The binder covers a stretch of helix and loop with small hydrophobic side chains and exposed backbone, along with the arginine-tipped C-terminal tail, on an Immunity protein 35 domain-containing protein from Mycobacteriales.

Target sequence, possibly one domain of the protein: MDYHQGMNGISKEAARARAESALADMGIGVEVSILDNSVLETETAWYFPYNSTEYIAHGTVSAALAGNLPVKVPKDGTAIGYDLPPGRR

Starting minibinder, 66 residues: PKWGPALDPQDQALIDLVIDLARKDPAKRAEYLAKLEQFRANFLKTPAAKEDAARLKAEIDKIKAL

Co-folded model of the target and the binder:
């Protein structure tokens, strides 16, 4: 029943909110949105890939990002970072 | 595969699209090359993508020679 690795595991919704906050604080010069259909959960973390809101909404290539690291939200509450999922190293 | 596993399929498809646009559209080539340099800058921040960064540099250089 508890697939979040036990006590204080972060739900997808809570992790997403933290990821959005981290992205807002990053100040990367363009508005970004999480690619909700590409979110990955591992045993230890949530990974939130993102792109510019303009590219997601309209396909505007001049606004597109590529190679940007997903937001990593560890389930154990340690610091949020930007990192590749384990299978993509 | 053309790109390494550090780049997800959506990134790979986007990079290939922008490369193709830069080759086929001389009027916007400088714009597309600038976008490819932005992608390359992201690759350089990721150790797992260093080979992809070198490959993208080679593609950029080929396009600049057109």
């Amino acid at each position: 029943m508890d697939y979040h690795q036990g006590m204080n595991g972060i739900s997808k919704e809570a992790a997403r909110a933290r990821a959005e906050s981290a992205l807002a604080d990053m100040g990367i010069g363009v508005e970004v949105s999480i690619l909700d259909n590409s979110v990955l959960e591992t045993e230890t973390a949530w990974y939130f890939p993102y792109n510019s809101t303009e590219y997601i909404a309209h396909g505007t290539v001049s606004a597109a990002l590529a190679g940007n690291l997903p937001v990593k939200v560890p389930k154990d509450g340690t610091a949020i970072g930007y990192d590749l999922p384990p299978g993509r190293r | 595969p053309k790109w390494g596993p550090a780049l997800d399929p959506q990134d790979q498809a986007l990079i290939d699209l922008v490369i193709d646009l830069a080759r086929k559209d001389p009027a916007k080539r400088a714009e597309y090359l600038a976008k490819l340099e932005q992608f390359r800058a992201n690759f350089l921040k990721t150790p797992a993508a260093k080979e992809d960064a070198a490959r993208l540099k080679a593609e950029i250089d080929k396009i600049k020679a057109l």

Nothing here is measured in a lab: structures are predicted, and each effect is judged by a computed interface score. At the start, the binder's first two helices cover target Y55 and much of V61 to N68, while its loops reach target L69, L84, R88 and R89. Substitutions are always in the binder, and each design is built on and compared with the best so far, the working design.

The first design makes Y to F at position 32 and N to R at position 42, both in helix 2. Y32 rests on target V61, while N42 contacts target G67 and N68 and hydrogen-bonds to the A66 backbone. Predicted affinity increases, and both are kept. F32 still meets V61, and R42 lies against G67 and L69, bonding to the N68 backbone instead. Arginine's longer reach may suit this loop, though neither substitution is tested alone.

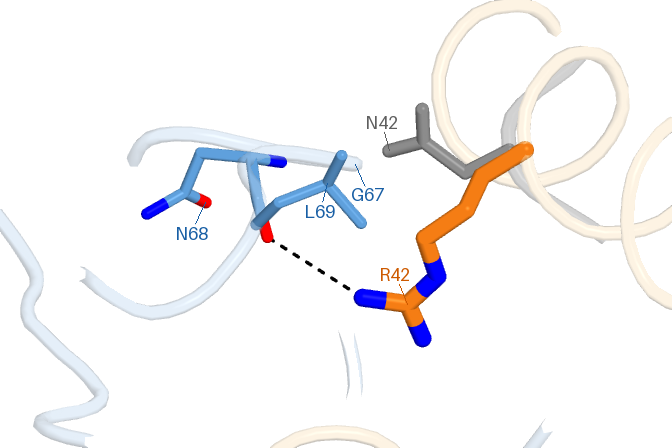
N to R at position 42 near target G67, N68 and L69, with the old binder overlaid on the new pose (old side chain gray, new orange, target blue). Each close-up shows one of several predicted models, with close polar atoms joined by dashes; some don't hold up in repeat predictions, and the text doesn't count them.

Next come Q to R at position 38, which lies against target A66, and L to Q at position 66, the binder's C-terminus, which has no stable contact. The pair is predicted to be beneficial and carries forward. R38 keeps the same partner and binder Q66 gains none, so the contacts leave the gain unexplained.

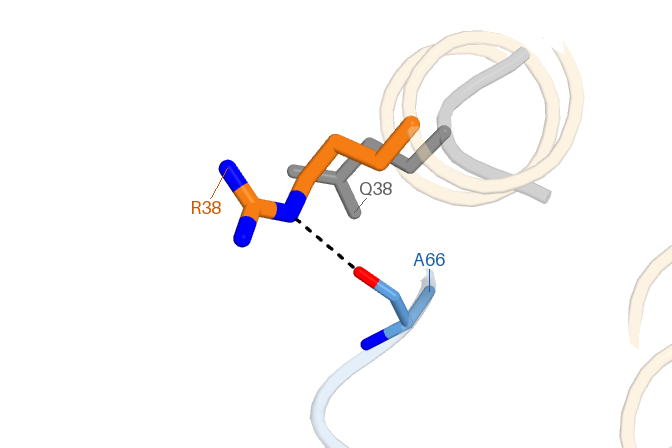
Q to R at position 38, beside target A66.

Two loop alanines change together: A to W at position 6 and A to I at position 48. A6 grazes target L84 and R88, while A48 sits against target R89, their backbones hydrogen-bonded. The result is inferior by the score and is dropped. The binder shifts, W6 reaches target G67, L69 and R88, and I48 loses the backbone bond. Extra bulk may disturb the fit along the tail.

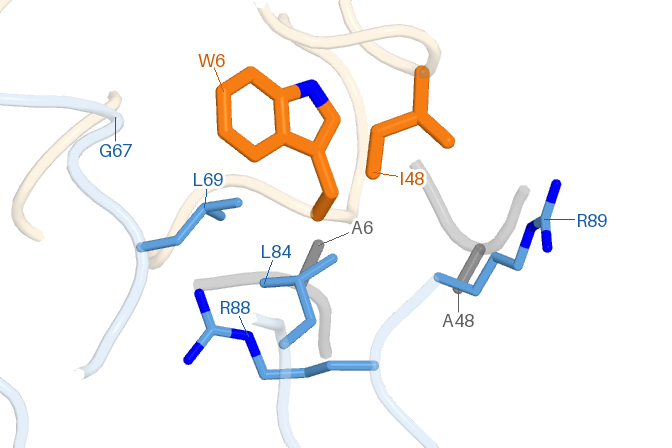
A to W at position 6 and A to I at position 48, with target G67, L69, L84, R88 and R89.

Also in the loops are P to S at position 5, which brushes target G87 and R88, and T to F at position 46, which contacts target R89. This design is superior by the score and becomes the working design. S5 only skims R88, but F46 spans target L69, L84 and R89. The ring plausibly covers a leucine patch that threonine is too small to fill.

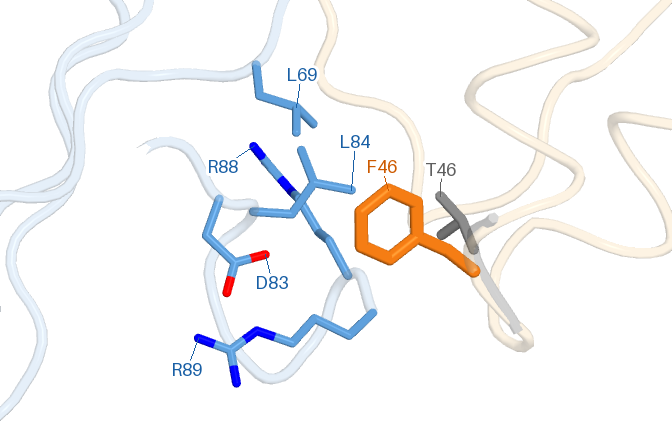
T to F at position 46, among target L69, D83, L84, R88 and R89.

D to E at position 11 and A to Q at position 49 alter residues with no persistent target contact in the working design. Predicted affinity rises, so both stay. E11 still lacks a partner, and Q49 just reaches target L84 and R88. Binder D8 gains a hydrogen bond to target S38, so the benefit may be indirect.

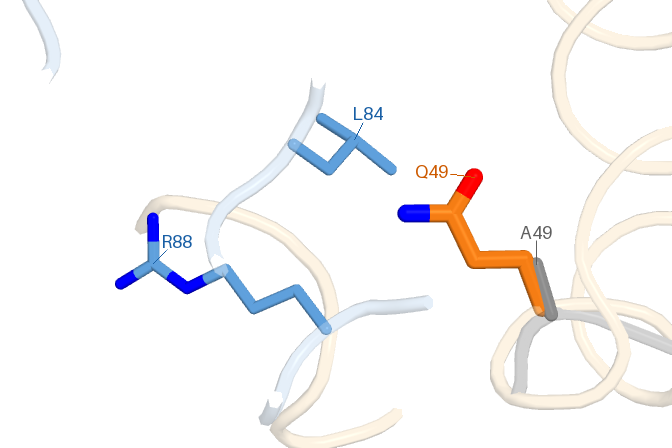
A to Q at position 49, near target L84 and R88.

Q to N at position 10 shortens a side chain that hydrogen-bonds to target S38, and A to Y at position 53 changes a helix 3 residue outside the interface. The pair is predicted to be neutral and is not kept. N10 bonds to target N37 and S38, Y53 finds no partner, and binder D8 loses its salt bridge to target R88. These polar changes may cancel.

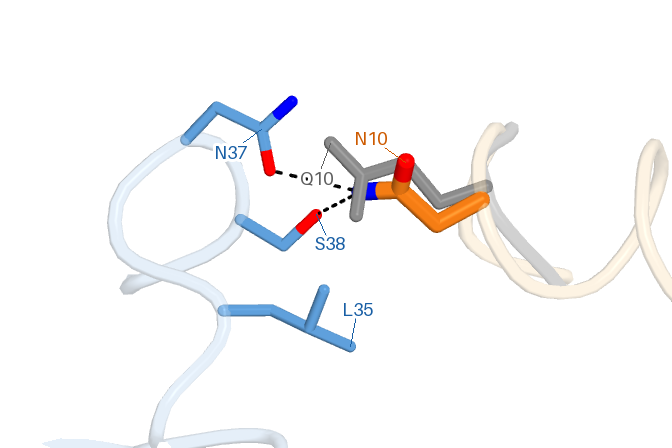
Q to N at position 10, with target L35, N37 and S38.

A to W at position 6 returns, now with L to Y at position 17. A6 leans on target R88, and L17 on target V61. Predicted affinity decreases sharply, and the working design stands. The binder cannot be placed reliably, so there are no new contacts to read. Either large ring could crowd a site that accommodates a smaller residue.

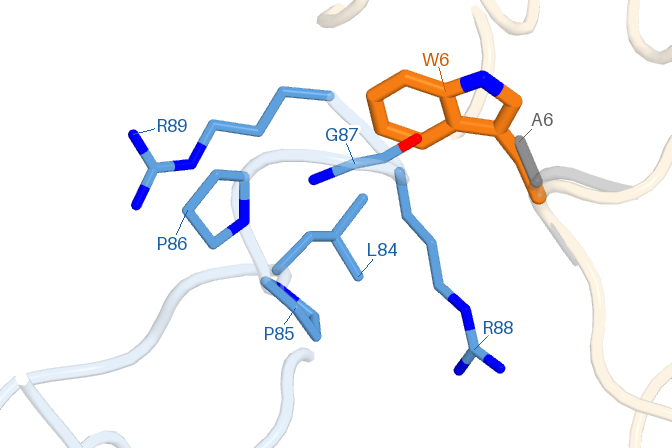
A to W at position 6, overlaid on the earlier pose beside target L84 through R89.

Another design pairs A to G at position 6, against target R88, with F to Y at position 46, against target L69, L84 and R89. The score is essentially unchanged, and neither is adopted. The G6 backbone bonds to R88, while binder D8 loses its salt bridge there. Y46 keeps the ring's contacts and adds a hydrogen bond to target D83, suggesting that the ring matters more than the hydroxyl.

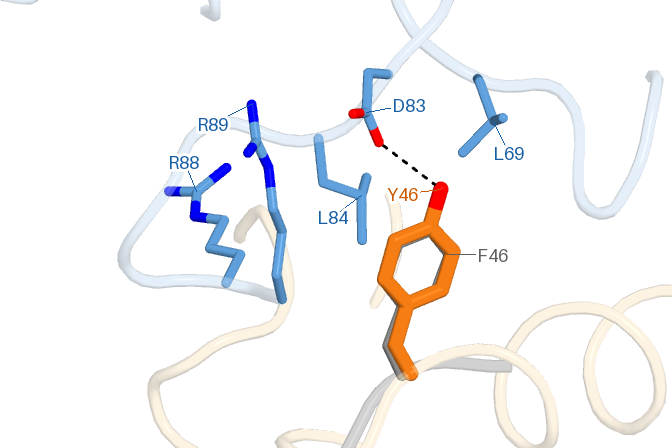
F to Y at position 46, among target L69, D83, L84, R88 and R89.

V to L at position 18 enlarges a residue that grazes target V61, while D to N at position 52 removes a helix 3 charge with no steady partner. The predicted effect is neutral, leaving the working design in place. L18 now sits against V61, but binder A6 loses its contact with target R88. V61 already has hydrophobic neighbours, so another may add little.

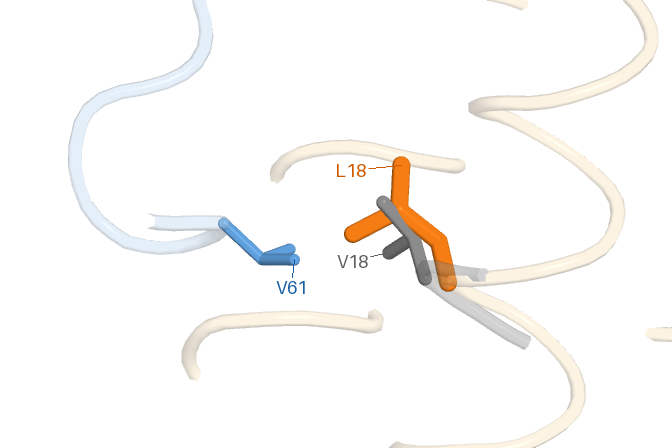
V to L at position 18, beside target V61.

R to Q at position 38 and F to T at position 46 restore starting residues. R38 contacts target A66, and F46 covers target L69, L84 and R89. The reversal is predicted to be strongly deleterious and is discarded. The binder moves, Q38 has no stable contact, and T46 only brushes target G67 and L69. Uncovering the leucine patch is a likely cause, although position 38 may contribute.

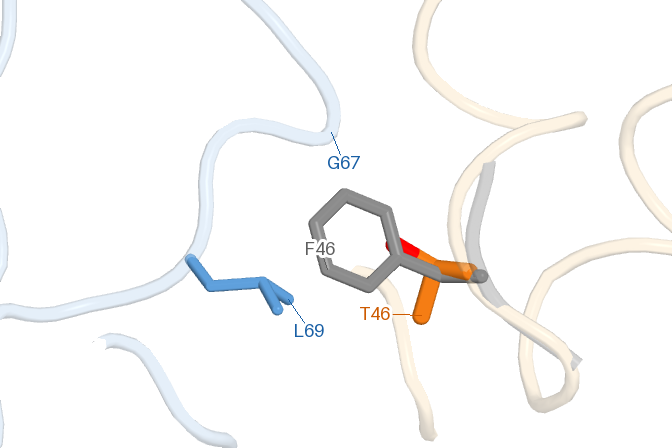
F to T at position 46 near target G67 and L69, with the old binder overlaid on the new pose.

Now take Q to R at position 10 with K to H at position 35. Q10 hydrogen-bonds to target S38, while K35 contacts target S62 and A66 and bonds to the backbone of S62 and A64. This design is far inferior by the score and is set aside. No dependable binding geometry emerges. Lysine's long, flexible side chain suits backbone carbonyls that histidine probably cannot bridge, but R10 could share the blame.

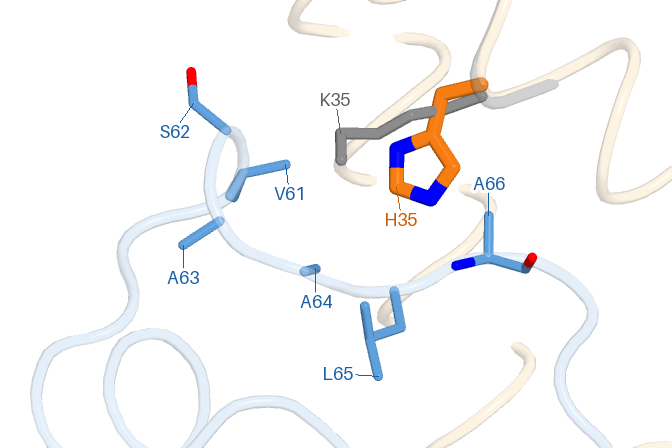
K to H at position 35, overlaid on the earlier pose beside target V61 through A66.

A to Y at position 48 and Q to Y at position 49 change loop neighbours. A48 lies against target R88 and R89, with a backbone bond to the latter, and Q49 skims target L84 and R88. Predicted affinity falls steeply, and neither is retained. In a shifted pose, both rings reach target L69 and Y48 bonds to target D83 and R89, but binder D8 loses target S38 and R88. The new contacts seem to come at the cost of the overall fit.

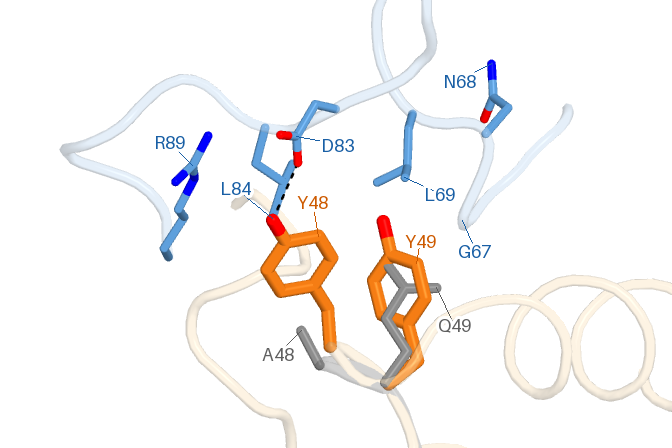
A to Y at position 48 and Q to Y at position 49 near target G67 to L69, D83, L84 and R89, with the old binder overlaid on the new pose.

Q to D at position 10, the partner of target S38, is combined with V to L at position 18, at the edge of target V61. Predicted affinity holds about level, so the working design is unchanged. D10 keeps the S38 bond and touches target L35, and L18 again meets V61. Several polar side chains can apparently serve at position 10.

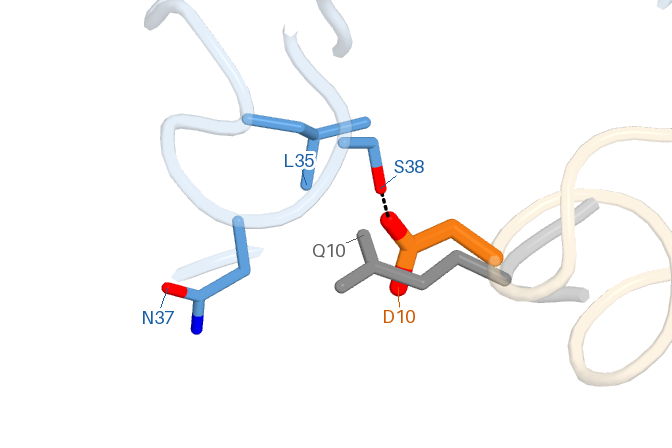
Q to D at position 10, with target L35, N37 and S38.

L to E at position 14 comes with P to D at position 47. L14 nestles against target Y55 and A64, whereas P47 hardly reaches target R89. The pair is predicted to be highly deleterious and is rejected. The binder's placement becomes uncertain. Burying a carboxylate against nonpolar side chains is probably costly, and losing proline may also loosen the loop.

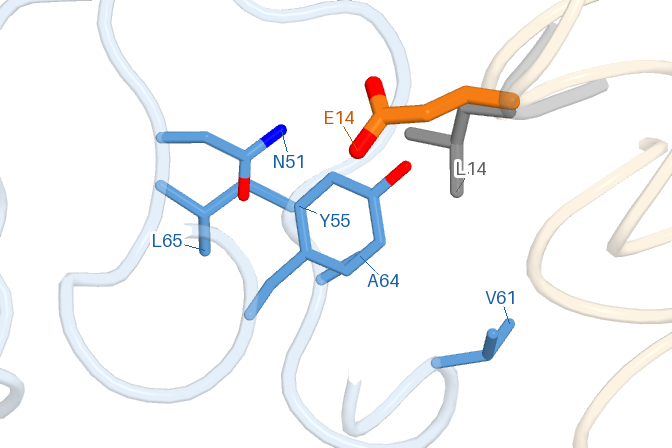
L to E at position 14, overlaid on the earlier pose among target N51, Y55, V61, A64 and L65.

K to H at position 28 and E to N at position 31 both concern target S62, which K28 brushes and E31 hydrogen-bonds. The design is on a par by the score and is not taken up. Neither new residue holds a contact, while binder F32 gains target S62 and binder F39 gains target G67. The E31 bond looks dispensable, or is offset by that packing.

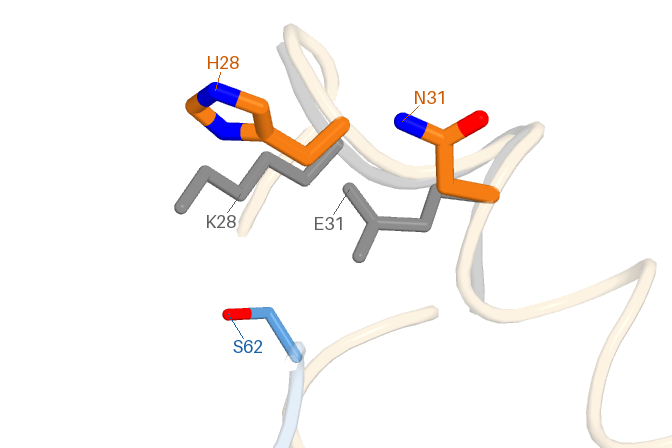
K to H at position 28 and E to N at position 31, near target S62.

L to V at position 14 trims the side chain on target Y55 and A64, and K to L at position 35 replaces the one bonded to the target backbone at S62 and A64. A large decrease in predicted affinity follows, and both are dropped. The binder shifts, with V14 keeping its partners and L35 touching target V61 and S62. Leucine's side chain cannot donate hydrogen bonds, which may explain the loss, though the smaller V14 could also matter.

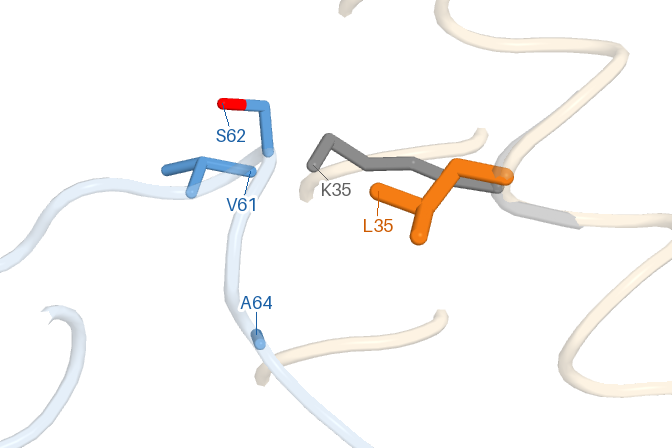
K to L at position 35 near target V61, S62 and A64, with the old binder overlaid on the new pose.

L to F at position 14, facing target Y55 and A64, is paired with R to H at position 42, which lies along target G67 to L69. The result is much inferior by the score and is not kept. With no trustworthy pose, the cause is uncertain: phenylalanine may overfill its site, or histidine may fall short of the target N68 backbone.

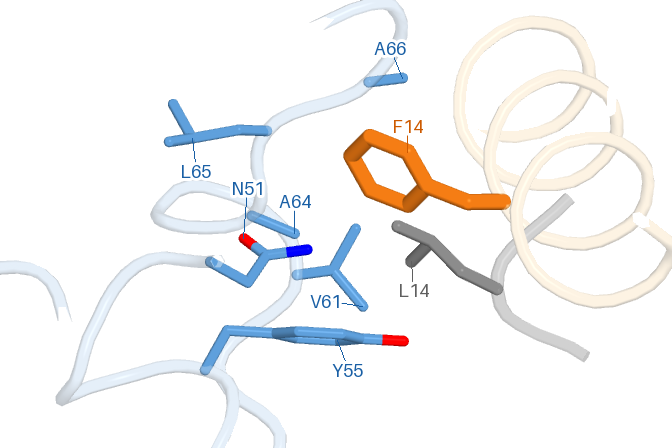
L to F at position 14, overlaid on the earlier pose among target N51, Y55, V61 and A64 to A66.

The best overall is the fifth design, with a confidently modelled interface and predicted affinity far above the start. Its substituted residues are S5, E11, F32, R38, R42, F46, Q49 and Q66.

Final sequence: PKWGSALDPQEQALIDLVIDLARKDPAKRAEFLAKLERFRARFLKFPAQKEDAARLKAEIDKIKAQ

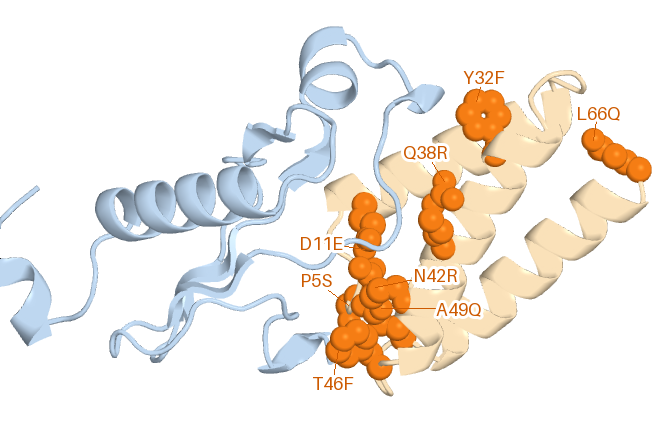
The final complex, with the target pale blue, the binder pale orange and side chains that differ from the start as orange spheres.

The predictions favor a binder that covers the target's small hydrophobic patches and hydrogen-bonds to the backbone between them. That means leucine at binder position 14 against target Y55 and A64, binder L17, L21 and F32 around target V61, binder R38 and F39 over target A66, and phenylalanine or tyrosine at position 46 on target L69 and L84. Long hydrogen-bond donors suit the backbone: binder K35 for target S62 and A64, and binder R42 for target N68. Positions 6 and 48 do best kept small beside the target's tail, where binder D8 pairs with target R88. Position 10 tolerates Q, N or D, and positions 18 and 31 also have some latitude.

Because substitutions come in pairs, individual blame is tentative. Still, the predictions argue against bulk at positions 6 and 48, tyrosine at 17 or 49, a change of size or charge at 14, loss of the ring at 46, and replacing the long donors at 35 and 42.